Side-chain changes in a minibinder against a YdhG-like domain-containing protein

Target, a YdhG-like domain-containing protein from Lactobacillaceae: MSPIPGYIAQAPAAQQAQLTAMYHLLQAALPDATEKMSYGMPAFYQDKPVAYFGATKHHLGFYPTSSPIVQFRTDLAAYPTSKGAVQFAYDQPLPEDLITAMVQFRLKEIQNNQ

Starting minibinder, 90 residues: SVELSEDAKKLAAGYVKYLDPDLLYEASLAMLEAGGPKEAAKRFGEEDLPYTEEEDALVTMMLDQLGALEEEEAIEALRVLRDAGERLRQ

The site spans a target strand surface bearing Met41, Tyr52 and Tyr63, together with adjoining loops. Binder helix 4 lies across it, placing Met61, Asp64 and Gln65 against target Tyr63, while binder Tyr15, Tyr18, Leu19 and Leu58 gather around the target's loop residue Tyr39. All structures here are modeled, so every effect on binding is a prediction, not a measurement. Each variant is built on and compared with the current lead, initially the starting design.

Tyr15Leu with Thr60Gly leaves predicted affinity about the same. The smaller binder residues only graze their former partners, target Tyr39 for position 15 and target Gly84 and Ala85 for position 60. A new salt bridge from binder Glu53 to target Arg106 may compensate. Neither change is kept.

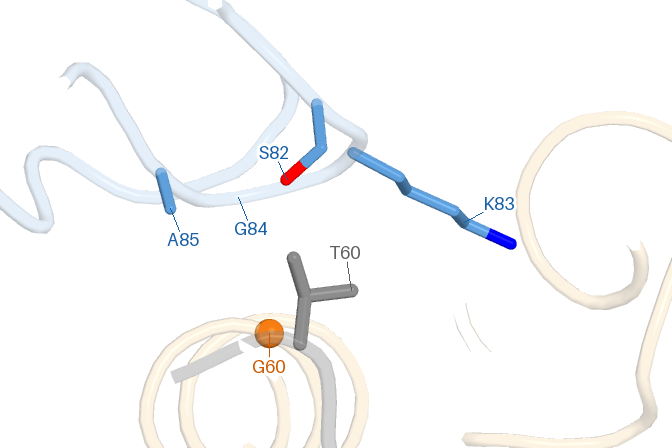
Thr60Gly beside target Lys83, Gly84 and Ala85, with the old side chain in gray, the new in orange and target residues in blue. Throughout, dashed lines are the polar contacts of just the one model drawn; the text counts only contacts that most of the models share.

With Ala57Asn and Gln65Ile, predicted binding is weaker. Binder Asn57 adds a hydrogen bond to the backbone of target Ser66, but Ile65, also in helix 4, keeps only its contact with target Met41. Isoleucine cannot replace glutamine's hydrogen bond to target Tyr63, a loss that may outweigh the gain.

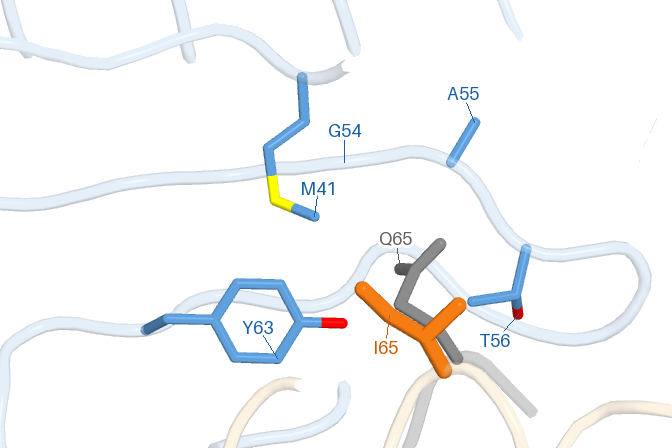
Gln65Ile near target Met41 and Tyr63.

Met61Glu and Glu70Lys make predicted affinity fall sharply. The binder shifts, its residue 61 leaves target Tyr39 and Tyr52, and the charge reversal at loop position 70 removes a salt bridge to target Lys57. Both the broken pair and a carboxylate placed in largely nonpolar surroundings are plausible costs.

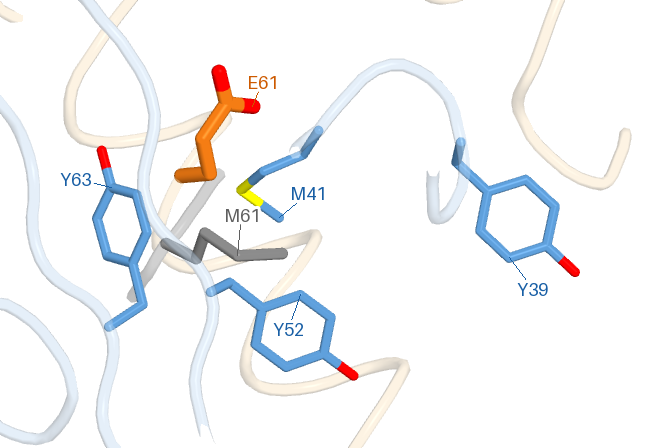
Met61Glu among target Tyr39, Met41, Tyr52 and Tyr63.

Tyr15Asp plus Gln65Leu is expected to reduce affinity greatly. The binder cannot be placed reliably, so its new contacts are unknown. The changes remove a ring that rested on target Tyr39 and an amide that bonded to target Tyr63, and either could matter.

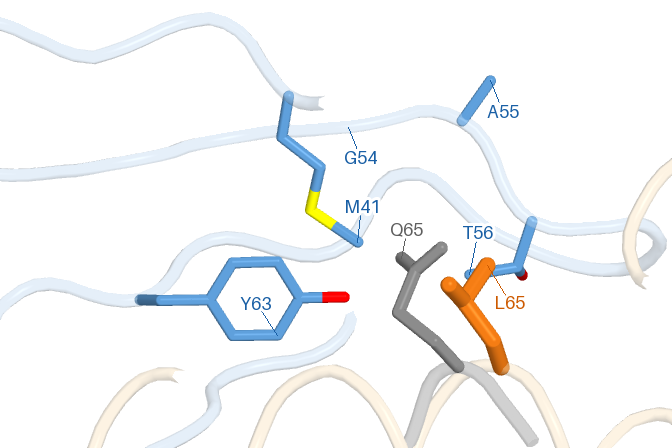
Gln65Leu with target Met41, Thr56 and Tyr63.

For Asp56Glu with Met61Phe, predicted affinity falls. The longer binder Glu56 forms a salt bridge with target Lys83, but binder Phe61 loses target Tyr39 and Tyr52 while retaining Met41 and Tyr63. A rigid ring may follow this surface less closely than flexible methionine does.

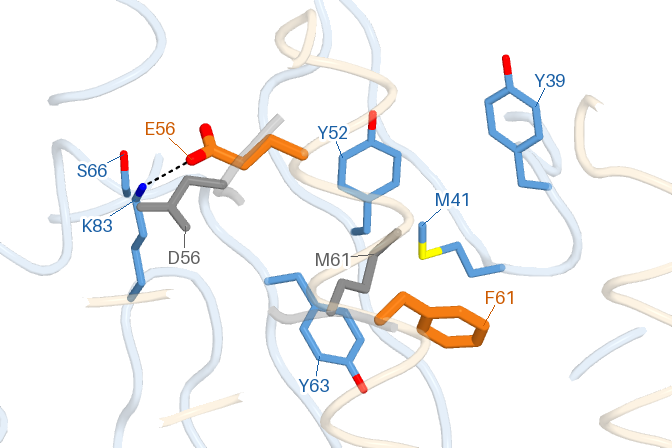
Met61Phe and Asp56Glu with target Tyr39, Met41, Tyr52, Tyr63 and Lys83.

Met61Leu and Asp64Thr give much weaker predicted binding, and no dependable model of the complex emerges. In the current lead, binder Asp64 hydrogen-bonds to target His59, Tyr63 and Gln87. Neutral threonine probably cannot reproduce that network, although the branched leucine may also fit poorly.

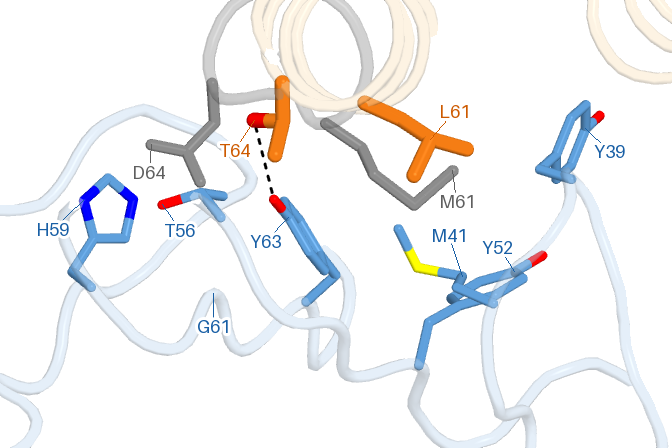
Asp64Thr and Met61Leu with target Met41, Tyr52, His59 and Tyr63.

Leu19Phe with Leu58Phe has little effect on predicted affinity. Both binder rings, one in a loop and one in helix 4, lie against target Tyr39 as the leucines did, so the extra bulk finds no new partner. The starting design remains the current lead.

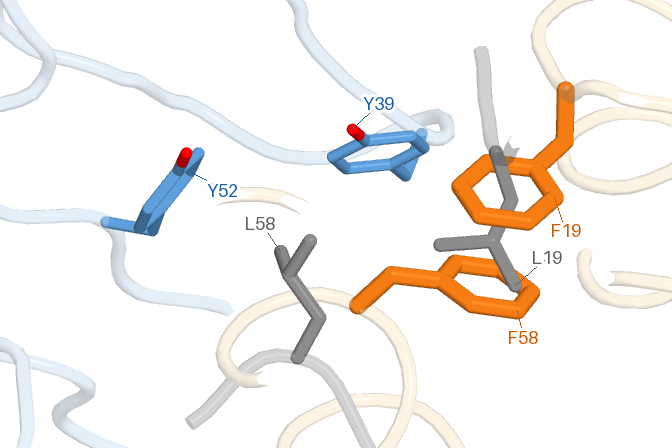
Leu58Phe and Leu19Phe with target Tyr39 and Tyr52.

With Tyr15Phe and Leu19Met, predicted affinity rises. In binder helix 1, Phe15 stays against target Tyr39 without the hydroxyl, while Met19 in the following loop only brushes that ring. Binder Glu53 pairs with target Arg106, but it also does so in variants that fare no better, so the contacts do not explain the gain. Both changes are carried forward.

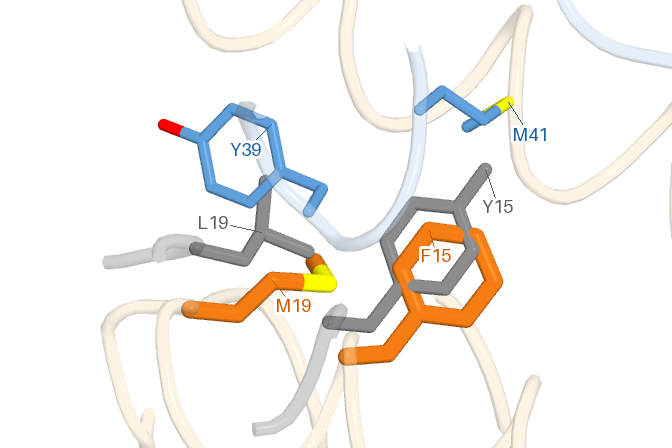
Tyr15Phe and Leu19Met near target Tyr39 and Met41.

Met61Ser together with Gln65Ile makes predicted binding far weaker, leaving the binder's placement uncertain. Serine is probably too small and polar to fill the space among target Tyr39, Met41, Tyr52 and Tyr63, and isoleucine again removes the binder amide that bonded to the last of these.

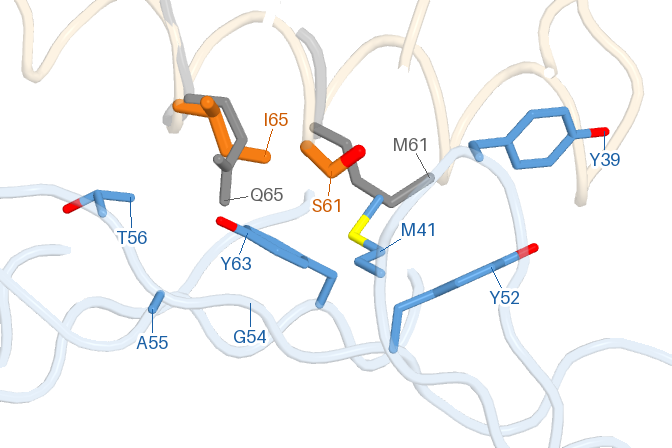
Met61Ser and Gln65Ile with target Tyr39, Met41, Tyr52 and Tyr63.

Gly45Glu and Leu58Ala are expected to enhance affinity greatly. Where glycine had no lasting contact, Glu45 in binder helix 3 lies along target Ser82 and Lys83 and hydrogen-bonds to the Lys83 backbone. The backbone of binder Phe44 also bonds to that lysine, whose salt bridge to binder Asp56 is lost. Binder Ala58 still touches target Tyr39, and binder Tyr18 gains target Met37 and Ser38. The added hold on the loop, the smaller residue 58 or both may be responsible. This variant becomes the current lead.

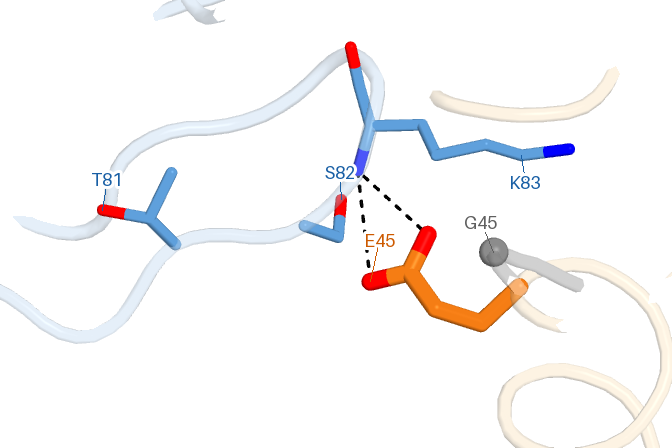
Gly45Glu beside target Thr81, Ser82 and Lys83.

After Glu53Trp and Gln65Tyr, predicted affinity falls steeply. Trp53 in binder helix 4 gives up the salt bridge to target Arg106. Binder Tyr65 touches more of the target but loses hydrogen bonds to target Tyr63 and the Gly54 backbone. Aromatic bulk seems a poor substitute for these polar pairings.

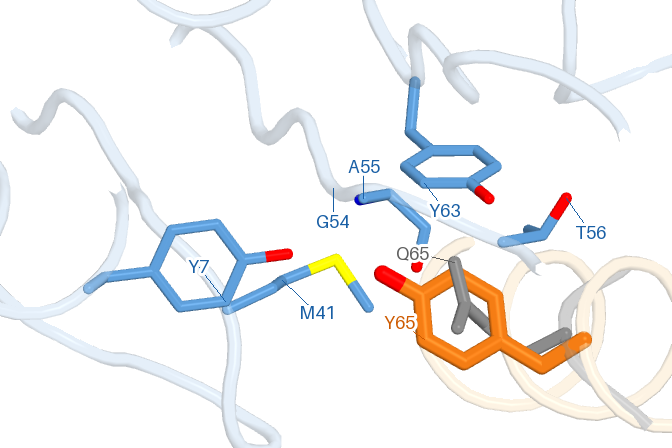
Gln65Tyr among target Met41, Gly54, Ala55, Thr56 and Tyr63.

Glu45Tyr with Glu53Phe yields much weaker predicted binding. Binder Tyr45 still meets target Lys83 but loses the bond to its backbone and the contact with target Ser82. Binder Phe53 rests on target Thr65 and Arg106 with no charge to offer, suggesting that one or both carboxylates matter.

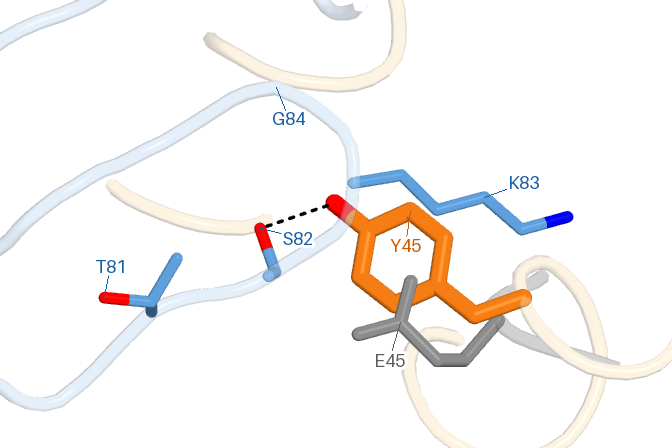
Glu45Tyr beside target Ser82, Lys83 and Gly84.

Gly14Lys and Glu47Gln are expected to reduce affinity. Binder Lys14 bonds to the backbone of target Gly40, but its helix 1 neighbors lose contacts, Phe15 with target Tyr39 and Tyr18 with target Met37 and Ser38. The lysine may displace the helix. Binder loop residue 47 also loses its backbone hydrogen bond to target Lys83.

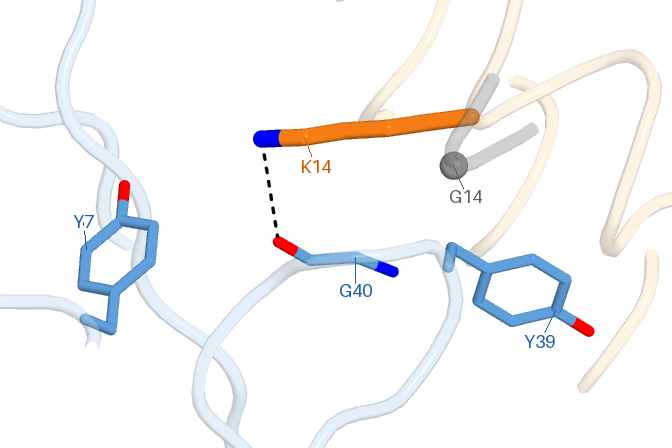
Gly14Lys near target Tyr7, Tyr39 and Gly40.

With Tyr18Asp and Asp56Glu, predicted binding is stronger. Binder Asp18 trades packing against target Met37 and Ser38 for a hydrogen bond to the target Tyr39 backbone, and binder Glu56 reaches far enough to bond with target Ser66. These bonds may outweigh the lost packing, though Asp56Glu also appeared in a variant predicted to be weaker, and its own effect is unresolved. Both changes join the current lead.

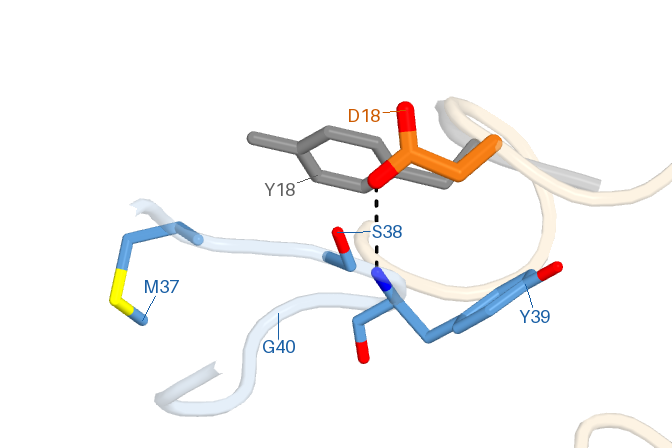
Tyr18Asp beside target Met37, Ser38, Tyr39 and Gly40.

Thr60Lys with Asp64Gly causes a large fall in predicted affinity. Binder Lys60 now lies against target Lys83, bringing like charges together, and binder Gly64 has no side chain to bond with target His59, Tyr63 and Gln87. The lost network is a likely cost, but the two effects cannot be separated.

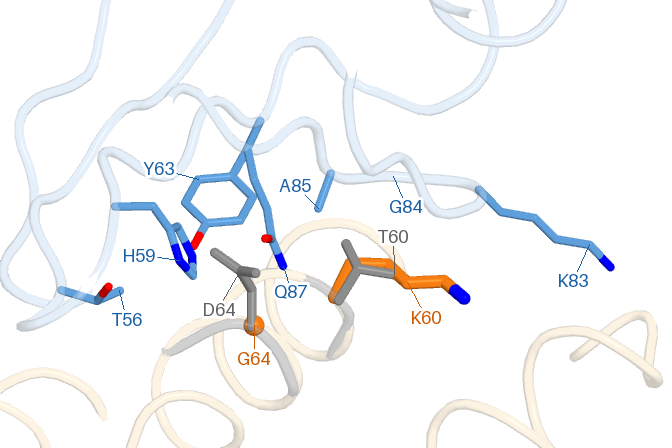
Asp64Gly and Thr60Lys with target His59, Tyr63, Lys83 and Gln87.

For Glu54Tyr and Ala68Lys, predicted binding is weaker. Both helix 4 residues gain partners, with binder Tyr54 adding target Lys48 and binder Lys68 adding target His58 and His59. The contacts give no clear reason for the decline, though removing an acid near a target lysine could contribute.

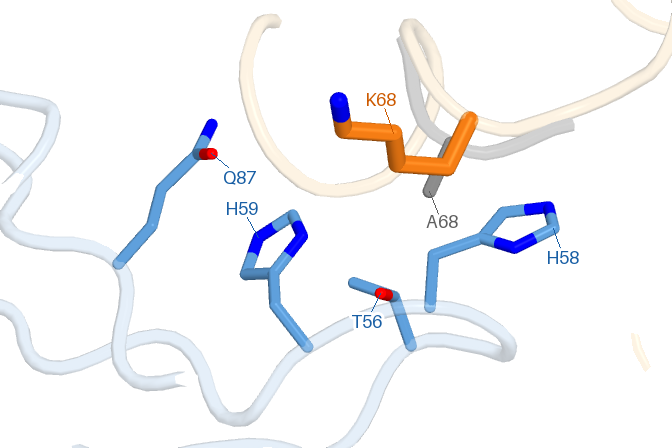
Ala68Lys near target Thr56, His58 and His59.

Ala58Trp plus Ala68Leu is expected to reduce affinity substantially. Binder Trp58 adds a hydrogen bond to target Tyr39, while binder Leu68 reaches target His59, which loses its hydrogen bond and packing with binder Asp64. Leucine may intrude on that network, and tryptophan may be too large for its position.

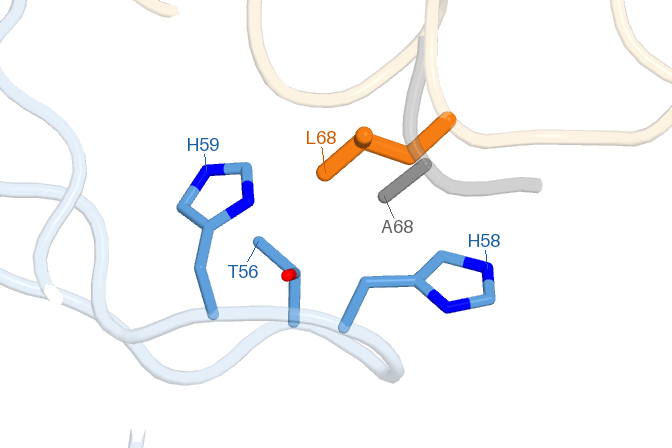
Ala68Leu near target Thr56, His58 and His59.

The best design overall carries Tyr15Phe, Tyr18Asp, Leu19Met, Gly45Glu, Asp56Glu and Leu58Ala. Its predicted binding is much stronger than that of the starting design, and its interface is modeled with confidence.

Final sequence: SVELSEDAKKLAAGFVKDMDPDLLYEASLAMLEAGGPKEAAKRFEEEDLPYTEEEEAAVTMMLDQLGALEEEEAIEALRVLRDAGERLRQ

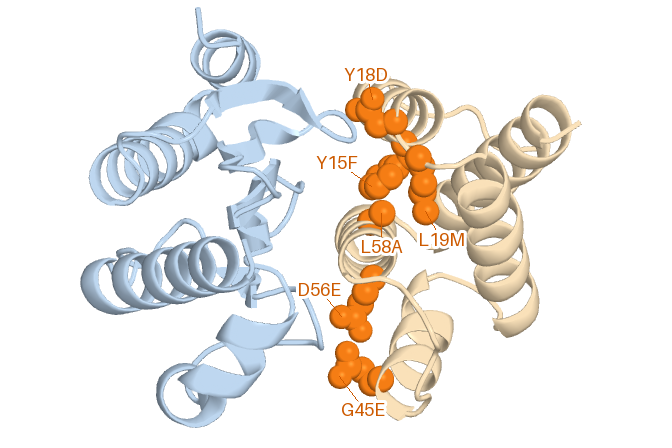
The final complex, with the target in pale blue, the binder in pale orange and side chains that differ from the start as orange spheres.

Because changes came in pairs, the preferences of single positions are inferred. The predictions favor a binder helix 4 with flexible, nonpolar Met61 among target Tyr39, Met41, Tyr52 and Tyr63, with Asp64 bonded to target His59, Tyr63 and Gln87, and with Gln65 bonded to target Tyr63. Around target Tyr39, they favor nonpolar binder Phe15, Met19 and Ala58, plus Asp18 to engage the target backbone. At the edges, they favor binder glutamates at 45, 53 and 56, meeting target Lys83, Arg106 and Ser66 respectively. They disfavor variants that replace binder Met61, Asp64 or Gln65, put aromatics at 45 or 53, or enlarge Gly14 or Ala68, even when the larger residue touches more of the target.